Client: The target is a DnaJ domain-containing protein from Acinetobacter: MNFYEILHIAENAPDEIIKLAYKGLAQKYHPDRYKGTDANQKMVQIREAYEILSNPIKRTEYDNYLCTRQISQNPYPIRILLS

The starting antibody Fv is: VH: EVQLQQSGAELVRPGASVKLSCTTSGFLFLEYDIHWVKQRPEQGLEWIGRLDPRNGDTKYDPKFQGKATITVDTSSNTAYLHLSSLTSEDTAVYYCDGIIPGVSISYWGPGTSVTVSS VL: DIVMTQSPSSLTVTTGEKVTMTCKSSQSLPRNSHGLDYLTWYQQKPGQSPKLLIYWVSSRESGVPDRFTGSGSGTDFTLSISGVQAEDLAVYYCQNNDGYPLTFGAGTKLELK

A model of the two together, with the target as the first chain:
């Protein structure tokens, strides 16, 4: 599970969608509304995902990592099949 | 906030082995490389190696090959540092450090003290 | 291996002074896709773990005060603290954070007079 999946967004999501997804999940898992024992863990995951994905330089380096990881797990260039 | 937890202090005899643990409850474990760092008071920080928990790939500083082995249990979000054939030079604090690959953001554990007494 | 050389080994200062410490690498560090060197600075207060202070030469980690400034490029890097405060007493380490094996400088110890 990666940071895009934590926020329930596509890897090509525009910045405004990243921000809206973060705000919605932060409200959903706020301690006043969410009483699950994993509330703190959920909030930490969401904040971390947002910290990386909301910064253009960090997001670019993270996306490069995801691309390199996909190539390492599949040595054939899968990106030729993805437009 | 992201938190790493490390196993308790170890007092061991020369020639023994120890297994140190590093657990996280605060972030997605598979998104981090797990690094181990040794600190003796006189020498500062020494990088031991790192593990990619998604595929088990490891890299070590050559001077720790044969001394240190890094492993992972992804079902428990726990990384391990195995130290073998302990000598007094292995007396140190050992830190785990979770690093997001490519971004360099890191979260340090509290350290585990290992004392090798003759 | 990339050797990281820090100087000075220690500094004694009074609160409010500006301090500068340096880190020199034996060769150029790896760079990210934006041309930023993989050079990190850590702060280690007495009895505590190291803590990320600055990454990519000059990027402050969340919660790090503005008085901490990283700069440099190539092989020469600098950490400056404008207006040192009592909580800044620590050992500061630079690190090559991407050229394996990763390597730390020996540290600069900051003390109050």
């Amino acid at each position: 599970m990666n940071f895009y999946e934590i926020l329930h967004i596509a890897e090509n999501a525009p910045d405004e969608i990243i921000k809206l997804a973060y705000k919605g999940l932060a409200q959903k898992y706020h301690p006043d509304r969410y009483k699950g024992t994993d509330a703190n863990q959920k909030m930490v995951q969401i904040r971390e995902a947002y910290e990386i994905l909301s910064n253009p330089i960090k997001r670019t380096e993270y996306d490069n990592y995801l691309c390199t990881r996909q190539i390492s797990q599949n040595p054939y260039p899968i990106r030729i099949l993805l437009s | 906030e992201v938190q790493l937890q490390q196993s308790g202090a170890e007092l061991v005899r020369p020639g023994a082995s120890v297994k140190l643990s590093c657990t996280t409850s605060g972030f997605l474990f598979l998104e981090y490389d797990i690094h181990w760092v040794k600190q003796r008071p006189e020498q500062g920080l020494e990088w031991i190696g790192r593990l990619d928990p998604r595929n088990g790939d490891t890299k070590y500083d050559p001077k720790f090959q044969g001394k240190a082995t890094i492993t992972v249990d992804t079902s428990s979000n726990t990384a391990y540092l195995h130290l073998s054939s302990l000598t007094s030079e292995d007396t140190a604090v050992y830190y785990c450090d979770g690093i997001i690959p490519g971004v360099s953001i890191s979260y340090w554990g509290p350290g585990t003290s290992v004392t090798v007494s003759s | 291996d990339i050797v990281m050389t820090q100087s000075p080994s220690s500094l004694t200062v009074t609160t409010g002074e500006k301090v500068t410490m340096t880190c020199k690498s034996s060769q150029s560090l790896p760079r990210n896709s934006h041309g930023l060197d993989y050079l990190t600075w850590y702060q280690q207060k007495p009895g505590q773990s190291p803590k990320l202070l600055i990454y990519w030469v000059s990027s402050r980690e969340s919660g790090v005060p503005d008085r901490f400034t990283g700069s440099g490029s190539g092989t020469d890097f600098t950490l400056s603290i404008s207006g040192v405060q009592a909580e800044d007493l620590a050992v500061y380490y630079c690190q090559n954070n991407d050229g394996y094996p990763l390597t730390f400088g020996a540290g600069t110890k900051l003390e109050l007079k």

Where is the site?

Consultant: Mostly on helices, including F3, I6, Q41, E48, I52 and the stretch from I57 to R69. Numbering is sequential along each chain; binder residues carry VH or VL, and unprefixed residues are the target's. All structures and binding effects here are computed, not measured. Each step is compared with the reference, the best design so far.

Client: The first step combines VH F27E, Y32N and R54E. VH F27 grazes Q45, VH Y32 hydrogen-bonds to E48, and VH R54 lies against the like-charged R69. What is the effect?

Consultant: Predicted binding suffers badly, with no reliable pose. A negative charge looks suited to R69, but any benefit may be outweighed by removing the aromatic rings and the bond to E48.

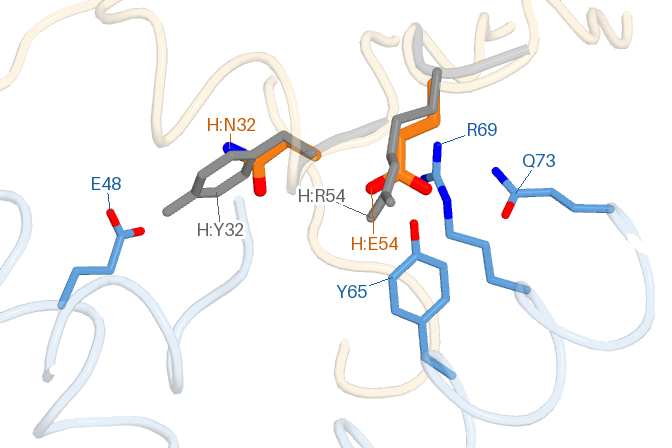
VH R54E and Y32N overlaid on the reference pose near E48, Y65 and R69, with old side chains gray, new ones orange and target residues blue. These views use one predicted model apiece and draw its polar contacts as dashes; only those that persist from model to model count as bonds in the text.

Client: Next come VH E31S, VL S33Y and VL H34F. VH E31 touches N2 and F3 and hydrogen-bonds to Y62; both VL residues hydrogen-bond to E61. Harmful or helpful?

Consultant: Very harmful, the predictions suggest, and no dependable pose emerges. Polar contacts are at stake in both chains, so no single change can be blamed.

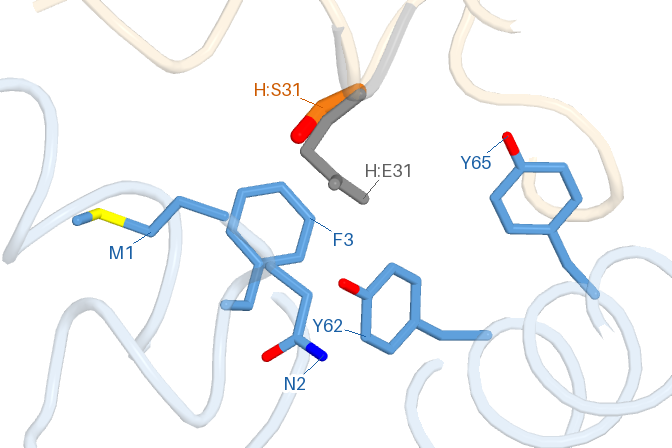
VH E31S overlaid on the reference pose near N2, F3 and Y62.

Client: Besides bonding to E61, VL H34 rests on I57 and T60. What is expected of VL H34L alone?

Consultant: Binding is likely much impaired, again without a trustworthy pose. Leucine offers neither a flat ring nor a hydrogen-bonding group, and this partly polar spot may need one or both.

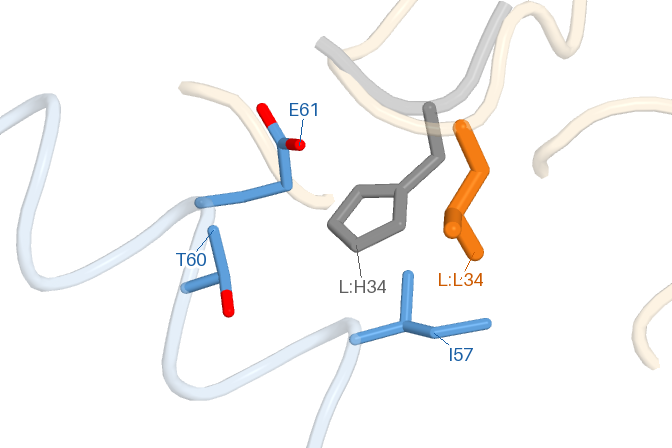
VL H34L overlaid on the reference pose beside I57, T60 and E61.

Client: VH I100 contacts F3 and I52, and VH P101 contacts Y65. Are VH I100Q and P101L predicted to bring stronger binding?

Consultant: No; predicted binding roughly matches the reference, which stays. The glutamine keeps F3 but loses I52, and the leucine keeps Y65. VH I105 leaves K58 while VH V2 reaches E48, so gains and losses may cancel.

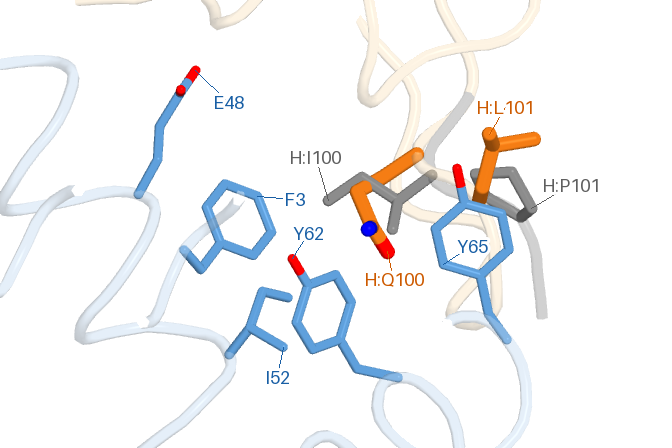
VH I100Q and P101L among F3, I52, Y62 and Y65.

Client: Would VH N55L with VL S33P be expected to raise or lower binding? VH N55 has no lasting contact, while VL S33 bonds to E61 through backbone and side chain.

Consultant: Lower it sharply, the predictions suggest; the pose becomes uncertain. Proline has neither a backbone NH nor a hydroxyl to offer E61, a plausible cause, though the VH change may contribute.

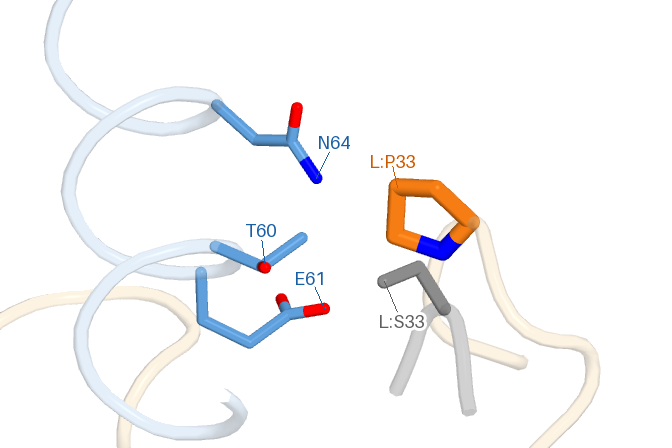
VL S33P near T60, E61 and N64.

Client: VH L30 just brushes Y65 and R69, and VH G102 brushes E61. Does predicted binding survive VH L30G and G102R intact?

Consultant: Yes, and it is predicted to improve, making this the reference. The arginine forms a salt bridge with E61 and lies against N64 and Y65. VH V103 gains E61 and Y62, and VL Y38 now hydrogen-bonds to E61. Filling space beside that acid probably helps, although the changes are not separated.

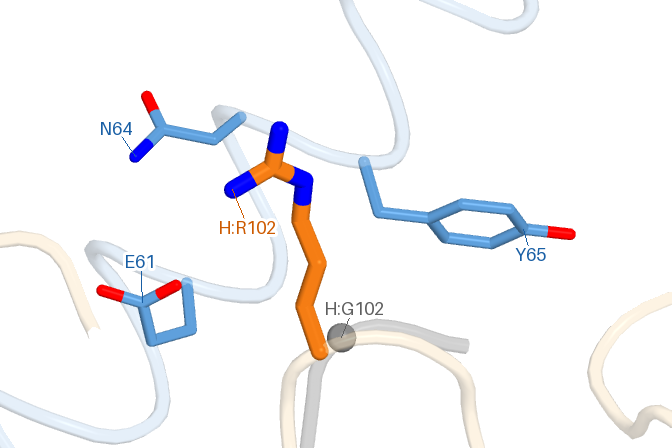
VH G102R beside E61, N64 and Y65.

Client: What is the effect of VH F27H with V103Y? VH F27 skims Q45, and VH V103 sits against K58, E61 and Y62.

Consultant: Modelled binding suffers greatly, leaving no credible pose. Tyrosine may be too large for the valine's niche, or histidine may support CDR-H1 less well.

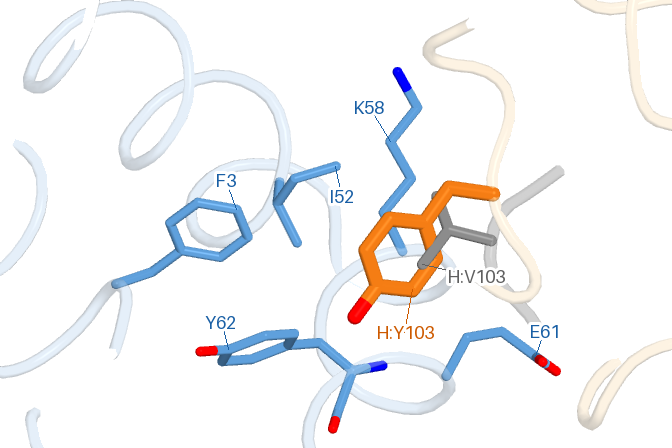
VH V103Y among I52, K58, E61 and Y62.

Client: VH G26 lightly touches Q41, V44 and Q45, and VL N32 lies against E61. Are VH G26S and VL N32L harmful or helpful?

Consultant: Very harmful in the prediction, which finds no reliable pose. Leucine may be a poor neighbour for the charged E61, but the serine's part is unresolved.

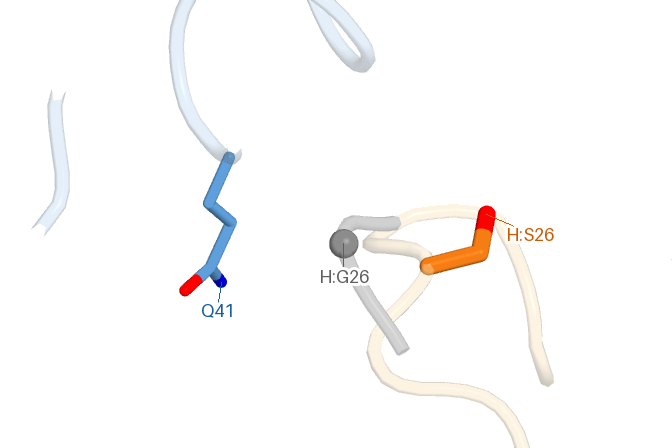
VH G26S overlaid on the reference pose near Q41.

Client: Now VH G26L, VH I105T and VL G99N. VH G26 has those same light contacts, VH I105 leans on K58, and VL G99 has no steady partner. What is expected?

Consultant: Binding is likely improved, and all three join the reference. The leucine settles against Q41, which also bonds to the VH S25 backbone. The threonine only grazes the target, and the asparagine makes no lasting contact. VH E31 gains a backbone bond to Y65 and VH V103 reaches I52, while VL Y55 loses its hydrogen bond to K58. The extra hold on Q41 may help, and VH position 26 evidently need not be glycine.

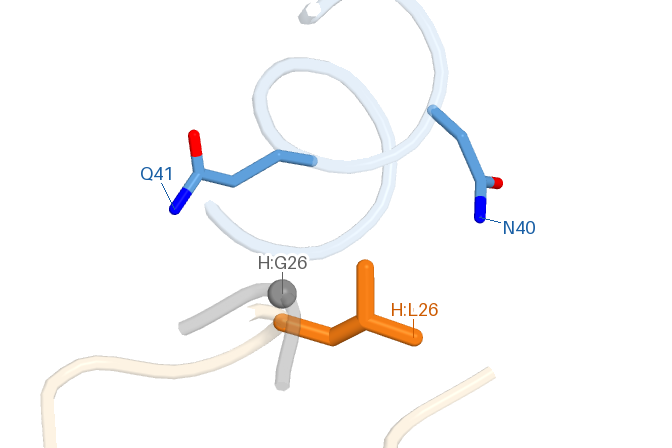
VH G26L beside N40 and Q41.

Client: VH I100 now touches F3 and Y65, and VL Y38 bonds to E61. Are VH I100L and VL Y38I expected to strengthen binding?

Consultant: No; computed binding is about level, so neither is kept. The leucine adds I52 and Y62, and VH Y32 meets F3, but the isoleucine loses E61 and VH V103 loses I52. Better hydrophobic packing may offset the missing bond.

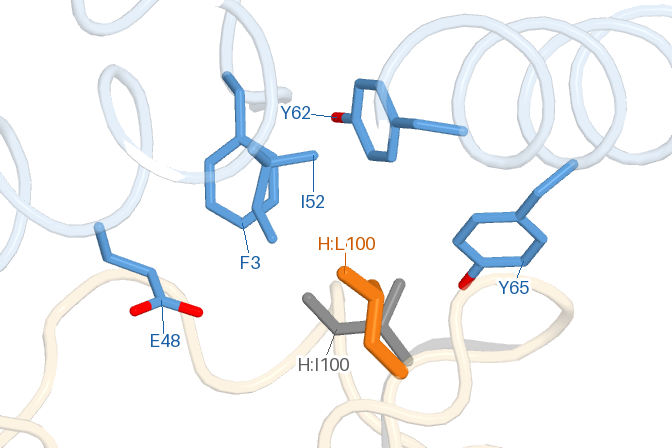
VH I100L among F3, I52, Y62 and Y65.

Client: VL P101 has no steady target contact. Would VL P101R be predicted to raise or lower binding?

Consultant: Raise it, most likely, and it enters the reference. The arginine makes no steady contact either, so the contacts do not explain the gain.

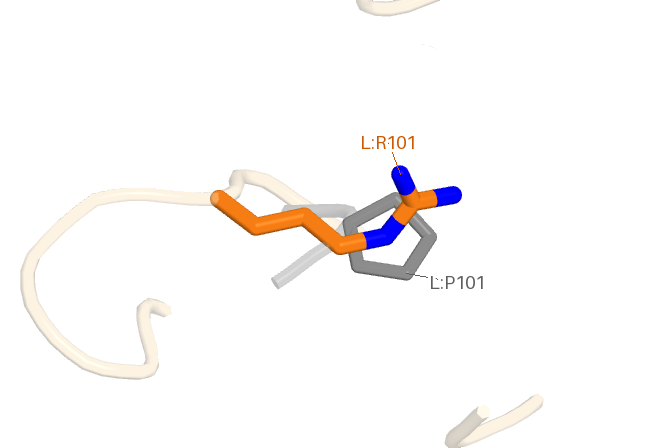
VL P101R, with no target residue close enough to be drawn.

Client: Does modelled binding survive VH F27Y and VL Y55R intact? VH F27 grazes Q45 and E48, and VL Y55 rests on K58.

Consultant: Yes, and the prediction improves, so both carry forward. The tyrosine merely brushes Q45, and the arginine sits near the like-charged K58, which would ordinarily be unfavourable. These contacts leave the improvement unexplained.

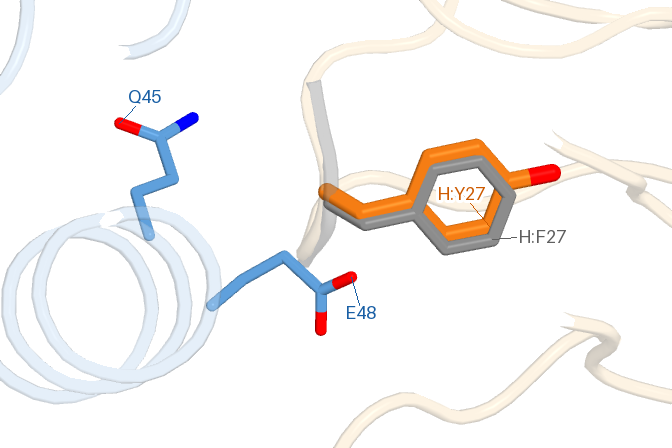
VH F27Y near Q45 and E48.

Client: What is the effect of VH E31Y with VL L36V? VH E31 touches N2 and F3, hydrogen-bonds to Y62 and, by its backbone, to Y65, and now forms a salt bridge with R69. VL L36 skims I57.

Consultant: Predicted binding suffers heavily. The tyrosine lies against M1, N2, F3 and I6 without any of those polar links, and the valine loses I57. VH I100 gains I52, but VH L28 leaves F3 and I6, and VH S25 releases Q41. Losing the glutamate is the likelier cause, consistent with the step containing VH E31S, though neither isolates it.

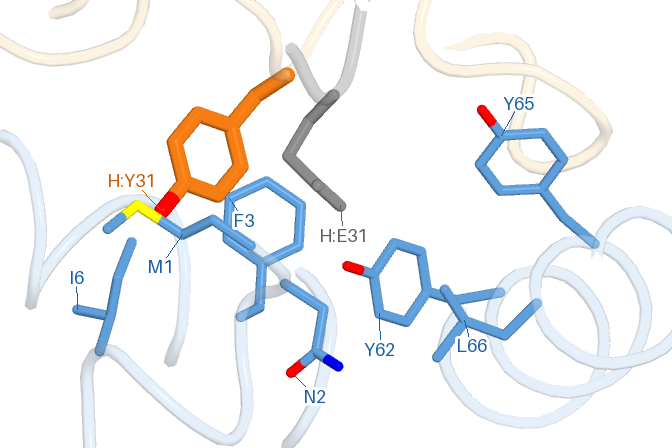
VH E31Y among M1, N2, F3, I6, Y62 and Y65.

Client: VH R102 contacts N64 and Y65 and forms the salt bridge with E61. Is VH R102L harmful or helpful?

Consultant: Neither, by the prediction, and arginine stays. Leucine still covers E61, N64 and Y65 and also reaches P75 and Y76. The salt bridge thus seems replaceable by packing.

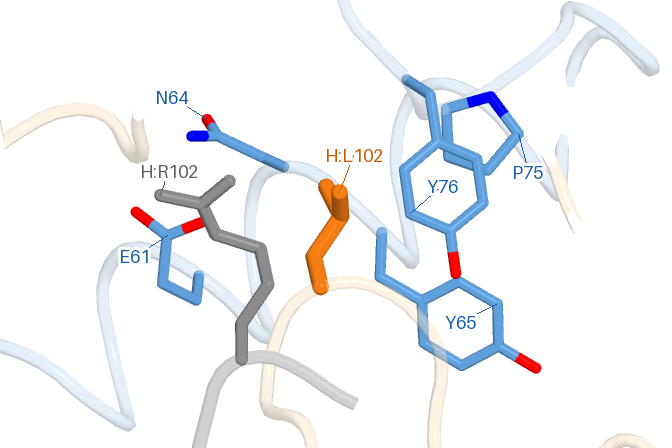
VH R102L with E61, N64, Y65, P75 and Y76.

Client: What is expected of VH L28V with R102S? VH L28 touches F3, I6 and Q45, and VH R102 spans E61, N64 and Y65.

Consultant: Predicted binding is far weaker, so the reference stands. The valine loses Q45, the serine retains only E61, and the VH S25 bond to Q41 disappears. New hydrogen bonds from VL S33 to N64 and VL H34 to E61 seem not to compensate. Both side chains shrink, so lost packing is a reasonable explanation.

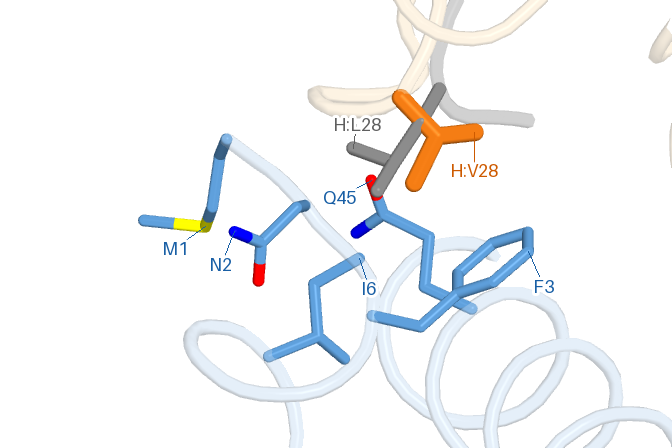
VH L28V near F3, I6 and Q45.

Client: Which design is best overall?

Consultant: The one carrying VH G26L, F27Y, L30G, G102R and I105T with VL Y55R, G99N and P101R. It is predicted to bind far better than the start, with a confidently modelled interface.

Its sequence is: VH: EVQLQQSGAELVRPGASVKLSCTTSLYLFGEYDIHWVKQRPEQGLEWIGRLDPRNGDTKYDPKFQGKATITVDTSSNTAYLHLSSLTSEDTAVYYCDGIIPRVSTSYWGPGTSVTVSS VL: DIVMTQSPSSLTVTTGEKVTMTCKSSQSLPRNSHGLDYLTWYQQKPGQSPKLLIRWVSSRESGVPDRFTGSGSGTDFTLSISGVQAEDLAVYYCQNNDNYRLTFGAGTKLELK

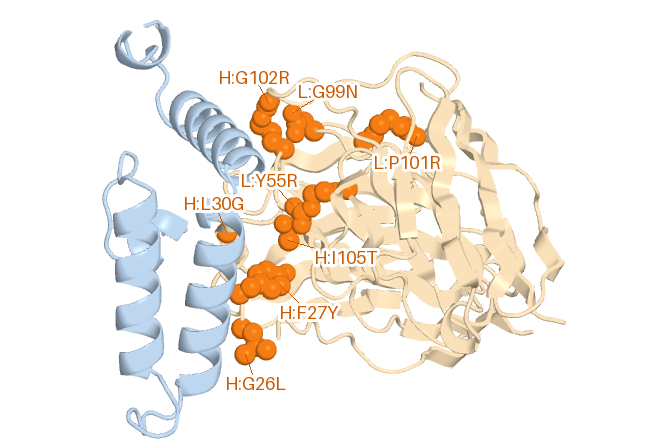
The final complex, target pale blue and binder pale orange, with side chains that differ from the start as orange spheres.

Client: So what does this target want from a binder?

Consultant: The predictions favour polar partners around E61, notably VL N32 and S33, with histidine kept at VL 34 beside I57 and T60. VL W56 covers I57 and K58 in the best design. VH 102 appears to need enough bulk to reach N64 and Y65, whether arginine or leucine.

They also favour glutamate at VH 31, facing Y62 and R69, and tyrosine at VH 32 for E48. Leucines at VH 26 and 28 suit Q41 and the F3 and I6 patch, valine fits VH 103, and VH 100 and 101 seem more forgiving. Arginine at VL 101 helps for reasons unknown.

The clearest thing to avoid is leucine at VL 34. The predictions also discourage stripping hydrogen-bonding groups from VL 32 and 33, replacing VH E31, enlarging VH 103, or shrinking VH 28 and 102, though those warnings all rest on combined changes.